# Shaping a nanobody against Immunity protein 50

The target is Immunity protein 50 from Actinacidiphila, or possibly one domain of it. The binding site spans several strands and neighboring loops and helices, including an arginine-rich stretch near the C-terminus.

Target sequence: MDGSDWLRLMDSSEALARLYTRPPDLASFDLFSVHIDERDTSLTLGFALDSLPERPPREWTEKGLNAFEFFLTFEGISHLRIDGWYGSRADSVTLTTGAPGEIRTEIRGDGFSASWDARRARVLRIRAYLAARHE

Starting nanobody: QVQLVESGGGLVQSGDSLRLSCTASGRTLSDELVGWYRQAPGKRRELVADITDQGLTDYADSVKGRFTISRDNTKDTVYLQMNSLKPEDTAVYYCNAWFIRLMREYWGKGTQVTVSS

Predicted complex (target, then binder):
Amino acid sequence: MDGSDWLRLMDSSEALARLYTRPPDLASFDLFSVHIDERDTSLTLGFALDSLPERPPREWTEKGLNAFEFFLTFEGISHLRIDGWYGSRADSVTLTTGAPGEIRTEIRGDGFSASWDARRARVLRIRAYLAARHE
Amino acid sequence: QVQLVESGGGLVQSGDSLRLSCTASGRTLSDELVGWYRQAPGKRRELVADITDQGLTDYADSVKGRFTISRDNTKDTVYLQMNSLKPEDTAVYYCNAWFIRLMREYWGKGTQVTVSS
């Protein structure tokens, strides 16, 4: 298994998977949100792109939508480390199989890193919208 | 506090249909990812179906073609239509919603569906 096949590690992934021929590189998205909820031991990442996915539903293009977002949530978080986080850009976001029944996530960027283990991961909320364009 | 409320469960025979409903107390579901999960005794809770605010759906392989998830925004309700029910569909069915403005997942208390042979 190549590490770029991260969708296989996710629950509720079919709707996102149908938008691509291969799992997209998570570092190609703007990582605009990281949310940690200690009550649920959960962590949620928000990803966005100022373009549509490779194989968008026809309705999105017909409506003139030009941007796309989705969320990944990680449950049963342990071994959470964050070092130097101050921005939303990442150079890499990697999900791999960890210990049995666990998913290891690592994020690296310029001057920061984060990592955690999770018992479960899910693809959440997938939506297209119309964003203002620059140039 | 958000509370999800399921209804429509019951005891039926193999081949029958049921329609489950999910609503939220004090909040709407119209902009949210809503899903149905089920858990049979001694089994892990598994996704049955979910639906995004823009109508994208996902189904477990075991229910494709028999179950349909849908959303009625005029009634602020998400439905699971379960046709051609089988004994292996017997489980407690839970509504699940992810409220993006709260960045938080909520579960209902569940409704029992029992399919006898």

Every structure and change in binding here is a computed prediction, not a measurement. Residues are numbered sequentially along each chain, not by an antibody scheme. All replacements are in the binder, and each design is built on and compared with the running best, initially the starting nanobody.

## The binding loops and the arginine-rich stretch

Does changing Leu56 to Met, Asp58 to Arg and Leu102 to Ile render the binder less effective?

Result: Yes, it is predicted to be less effective. In CDR2, Leu56 rests against target Ala15, Trp60 and Ile126, and Asp58 hydrogen-bonds to the backbone of target Glu14. Leu102 in CDR3 has no steady partner. The variant cannot be placed reliably, and no single replacement can be blamed.

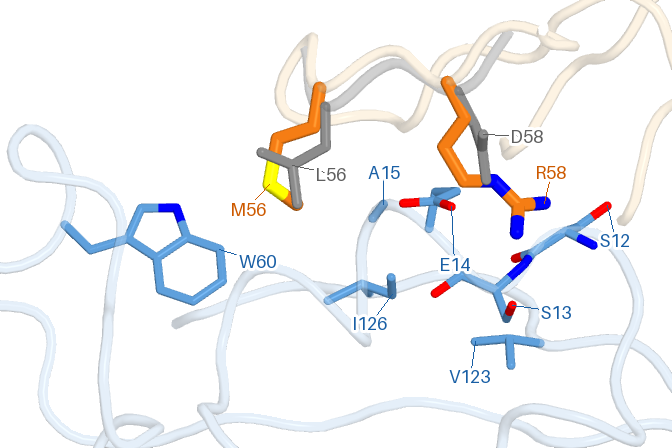
Asp58 to Arg and Leu56 to Met are overlaid on the earlier pose, with old side chains gray, new ones orange, and target residues including Glu14, Ala15 and Trp60 blue. These views use one predicted model apiece and draw its polar contacts as dashes; a bond that most other predictions lack is treated as absent in the text.

Would a design with Leu33 to Pro, Asn96 to Leu and Ile100 to His be a stronger or weaker candidate?

Result: Weaker, the prediction suggests. Leu33 in CDR1 touches target Leu124. In CDR3, Asn96 hydrogen-bonds to target Arg122, and Ile100 lies against target Phe71 and Arg125. Leucine cannot form that side-chain bond, and proline may distort CDR1, but the new arrangement is uncertain.

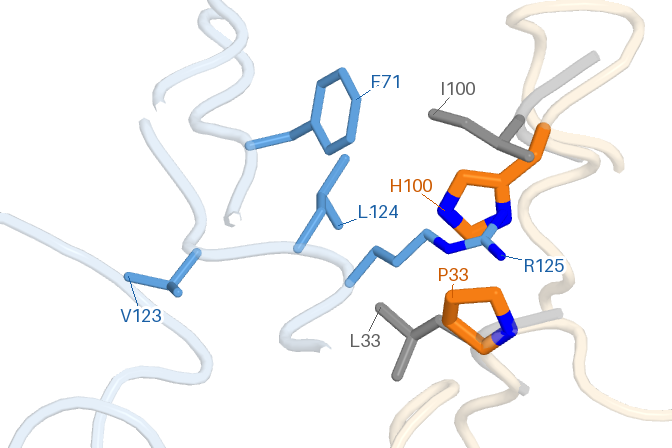
Leu33 to Pro and Ile100 to His are overlaid on the earlier pose near target Phe71, Leu124 and Arg125.

Do Asp53 to Glu, Gln54 to Leu and Trp98 to Asn make a better, worse or equivalent binder?

Result: A worse binder, as modelled. In CDR2, Asp53 forms salt bridges with target Arg125 and Arg127, while Gln54 leans on that Arg127 and hydrogen-bonds to the backbone of target Ala128. Trp98 in CDR3 covers target Leu124. No dependable pose emerges to show which contacts suffer.

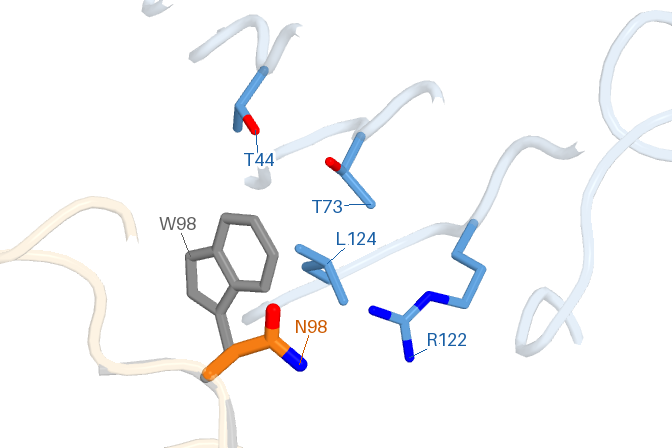
Trp98 to Asn is overlaid on the earlier pose near target Thr73 and Leu124.

Would you expect Gln54 to Phe alone to destabilise the complex?

Result: Yes, the complex is predicted to be less stable. Its geometry is unclear, but phenylalanine lacks glutamine's amide, so losing the hydrogen bond to target Ala128 is a plausible cause.

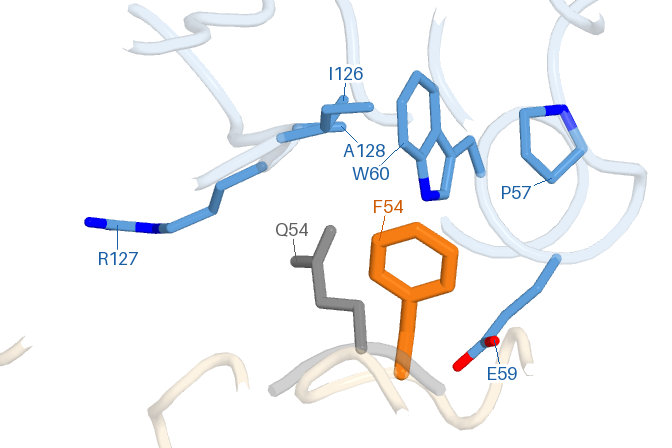
Gln54 to Phe is shown with target Trp60, Arg127 and Ala128.

Would Asp31 to Ala, Asp50 to Asn and Leu56 to Gln hurt the binder's grip?

Result: Yes, binding is expected to weaken. Asp31 in CDR1 bonds through its backbone to target Arg125, and Asp50 in CDR2 only grazes target Ser12. Polar glutamine may suit the hydrophobic patch beneath binder Leu56 poorly, though no trustworthy pose confirms this. The starting nanobody remains the running best.

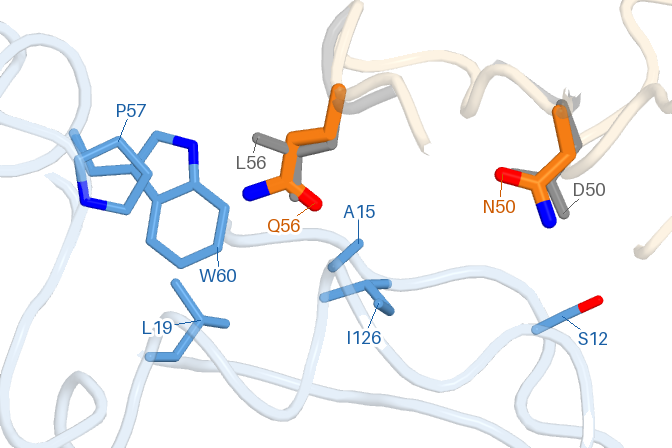
Leu56 to Gln and Asp50 to Asn are overlaid on the earlier pose near target Ser12, Trp60 and Ile126.

Does Leu33 to Gln render the binder less effective?

Result: No, it is predicted to be far more effective. Glutamine keeps leucine's contact with target Leu124 and adds a hydrogen bond to the backbone of target Arg125, probably anchoring CDR1 more precisely. This design becomes the running best.

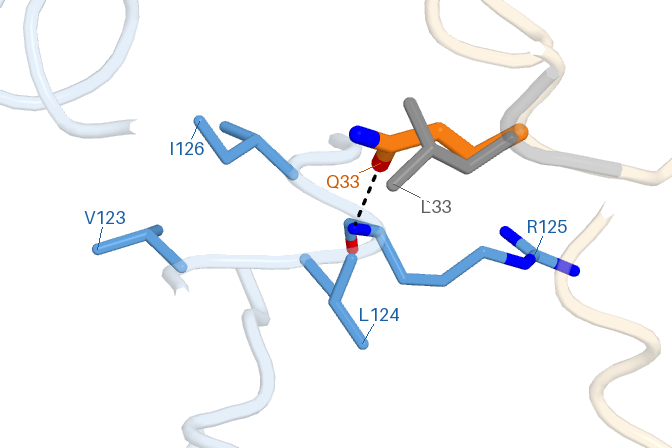
Leu33 to Gln is shown with target Val123 through Ile126.

Would a design with Asp31 to Leu, Tyr59 to Phe and Glu105 to Val be a stronger or weaker candidate?

Result: Much weaker, by prediction. Valine removes the salt bridge between Glu105 in CDR3 and target Arg122, but also a possible repulsion from target Glu75. Binder Asp31 uses its backbone to reach target Arg125, and Tyr59 in CDR2 has no consistent contact. Without a reliable pose, the cause stays open.

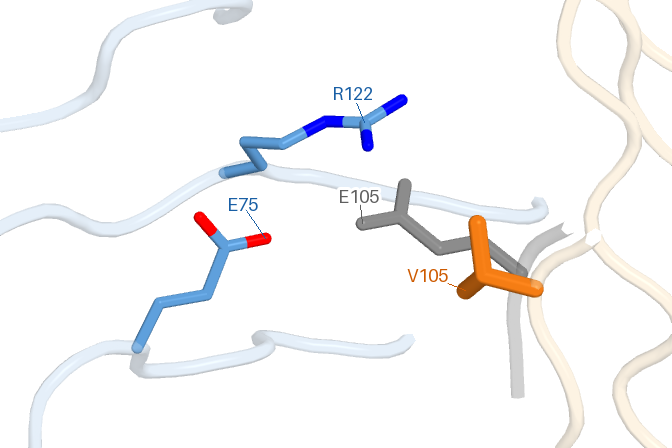
Glu105 to Val is overlaid on the earlier pose near target Glu75 and Arg122.

Does Gln54 to Leu alone make a better, worse or equivalent binder?

Result: A far worse binder, as computed. Leucine is similar in size, but its side chain cannot hydrogen-bond to target Ala128, and the pose becomes uncertain. Together with the phenylalanine result, this suggests that the amide matters.

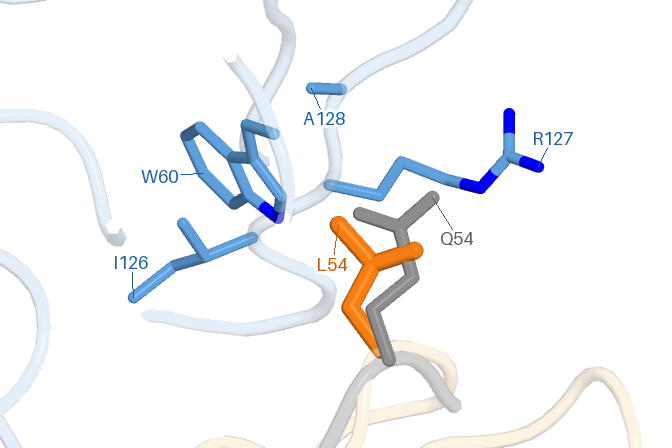
Gln54 to Leu is overlaid on the earlier pose near target Arg127 and Ala128.

## The N-terminal helix and the surface around target Leu124

Would you expect Thr52 to Phe, Asp58 to Ser and Tyr59 to Met to destabilise the complex?

Result: No, the modelled complex is stabilised, and all three CDR2 replacements join the running best. Where Thr52 only brushes target Ile126, Phe52 lies across target Ala15, Leu124, Arg125 and Ile126. Ser58 hydrogen-bonds to the target backbone at Ser12 and Ala15 instead of Glu14 and Ala15, while the backbone of binder Met59 bonds to target Glu14.

Elsewhere, binder Gln33 gains a bond to the backbone of target Val123, and framework Tyr37 and Leu47 meet target Arg122 and Asp11, respectively. Binder Trp98 leaves target Thr44, and binder Arg104 loses a salt bridge to target Asp40. Fuller packing may explain the gain, but no replacement is tested alone.

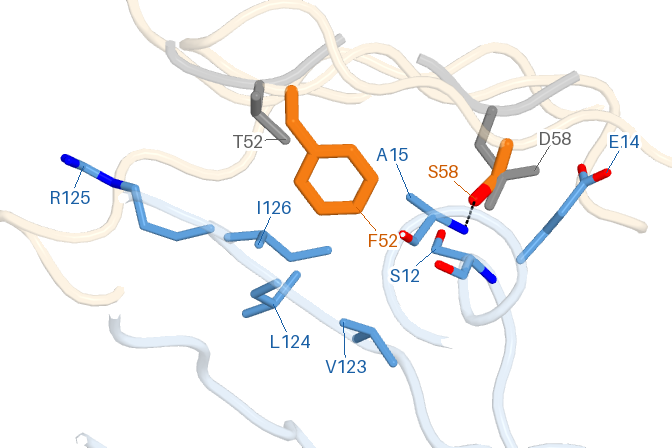
Asp58 to Ser and Thr52 to Phe are shown with target Ser12, Ala15, Leu124 and Ile126.

Would Trp98 to Phe hurt the binder's grip?

Result: Yes, predicted binding weakens. The smaller ring keeps target Leu124 but loses target Thr73, and the framework packing by Tyr37 and Leu47 disappears. The interface may simply be less well filled.

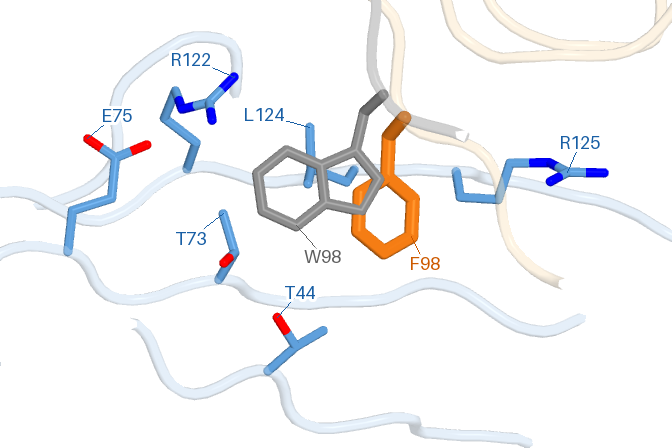
Trp98 to Phe is shown with target Thr73 and Leu124.

Does Ser58 to Met render the binder less effective?

Result: Yes, it is computed to be less effective. Methionine trades serine's hydrogen bonds for packing against target Glu14, Ala15 and Arg18, and the binder shifts. It gains contacts with target Arg125 and Arg127, but loses its Gln33 bond to target Val123 and the same framework packing. The longer side chain may not fit the earlier pose.

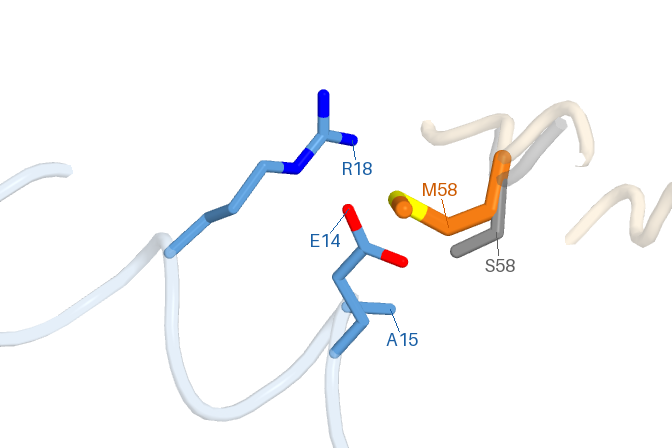
Ser58 to Met is shown near target Glu14, Ala15 and Arg18, with the old binder overlaid on the new pose.

## Charged residues across the strands

Would the Glu105 to Ile design be a stronger or weaker candidate?

Result: Neither; predicted binding is about equivalent, so the running best stands. Isoleucine only skims the target. Losing the salt bridge to target Arg122 may be offset by relieving repulsion from target Glu75.

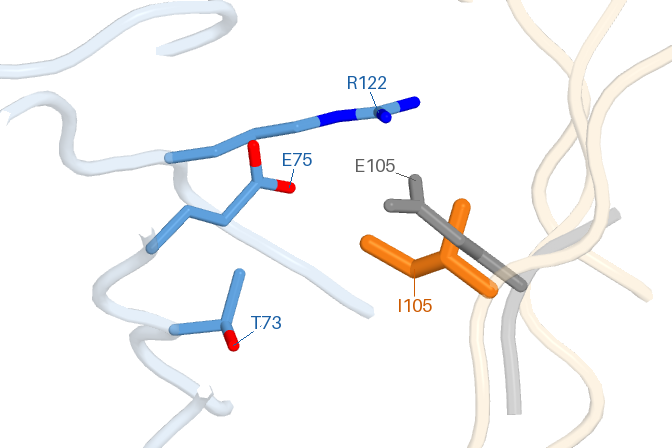
Glu105 to Ile is shown with target Thr73, Glu75 and Arg122.

Do Gln33 to Glu, Met103 to Phe and Glu105 to Thr make a better, worse or equivalent binder?

Result: A far worse binder, by prediction. Glu33 keeps the bond to target Arg125 but loses that to target Val123, perhaps because a carboxylate cannot donate hydrogen bonds. Phe103 in CDR3 adds target Phe71 to methionine's partners, His35 and Thr44, while Thr105 gives up the salt bridge. Their effects cannot be separated.

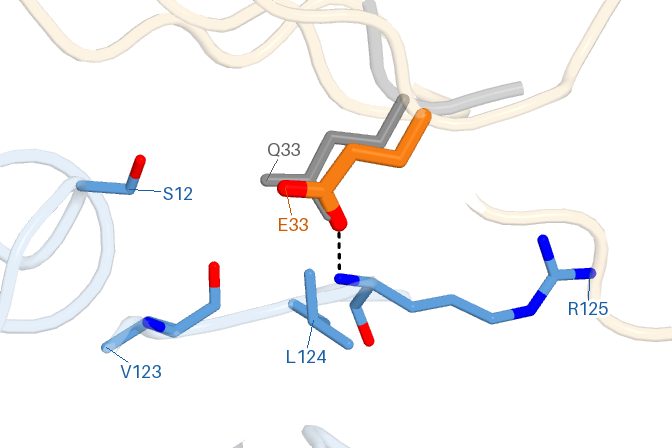
Gln33 to Glu is shown with target Val123, Leu124 and Arg125.

Would you expect Asp53 to Ser to destabilise the complex?

Result: No, computed stability stays about the same, and the running best keeps Asp53. Serine forfeits salt bridges to target Arg125 and Arg127. Such pairs may contribute little overall, since charges must shed water to form them.

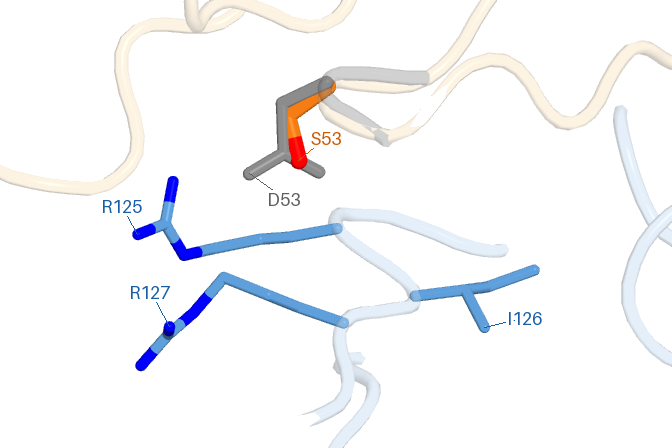
Asp53 to Ser is shown with target Arg125, Ile126 and Arg127.

Would Trp98 to Phe, Ile100 to Glu and Glu105 to Ile hurt the binder's grip?

Result: No, they are predicted to improve it, and this design becomes the running best. Glu100 loses isoleucine's contact with target Phe71 but forms a salt bridge to target Arg125, despite nearby target Glu69. Phe98 exchanges target Thr73 for Arg125, and Ile105 joins it against target Leu124. Framework Tyr37 and Arg44 gain hydrogen bonds to target Asp11 and the Arg119 backbone, respectively. Alone, Phe98 is unfavorable and Ile105 neutral, so the gain may come from Glu100 or from the combination.

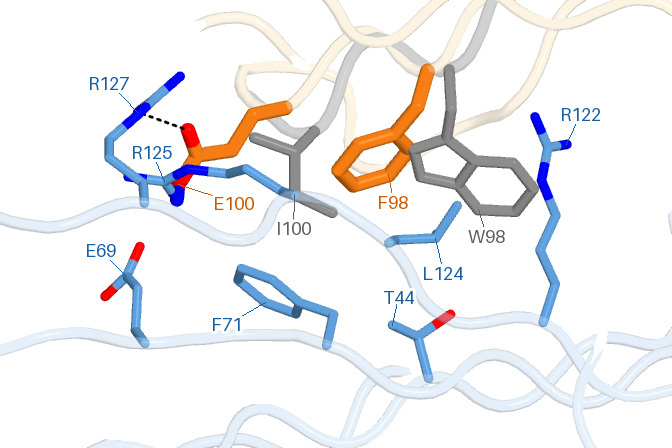
Ile100 to Glu and Trp98 to Phe are shown with target Glu69, Phe71, Leu124 and Arg125.

## The whole interface

The overall best design carries Gln33, Phe52, Ser58, Met59, Phe98, Glu100 and Ile105. Its interface is modelled with confidence, and it is predicted to bind far better than the start.

Final sequence: QVQLVESGGGLVQSGDSLRLSCTASGRTLSDEQVGWYRQAPGKRRELVADIFDQGLTSMADSVKGRFTISRDNTKDTVYLQMNSLKPEDTAVYYCNAFFERLMRIYWGKGTQVTVSS

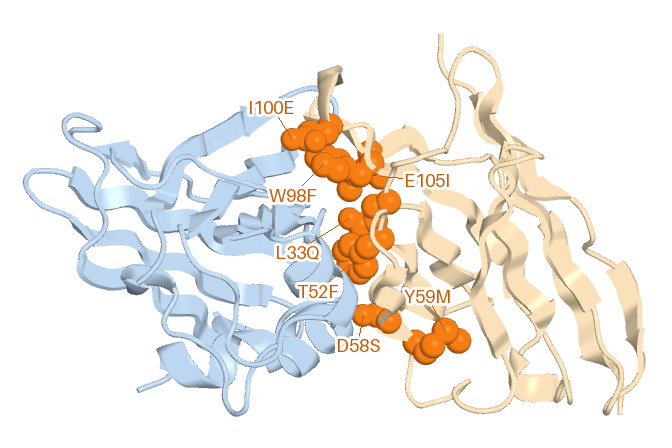
The final complex shows the target in pale blue, the binder in pale orange and the changed side chains as orange spheres.

The predictions favor a binder that covers target Leu124 and Ile126 while hydrogen-bonding to the nearby backbone. The clearest evidence supports glutamine at binder positions 33 and 54, and small, polar serine over methionine at 58. Aromatic Phe52 and the trio of aromatic Phe98, acidic Glu100 and hydrophobic Ile105 are favored only as parts of combinations. The binder's retained Leu56 and Met103 supply further hydrophobic packing.

The predictions discourage hydrophobic replacements at binder position 54, extra bulk at 58 and shrinking Trp98 on its own. Despite the target's many arginines, the salt bridges from binder position 53 or 105 appear dispensable, so opposite charge alone is a poor guide.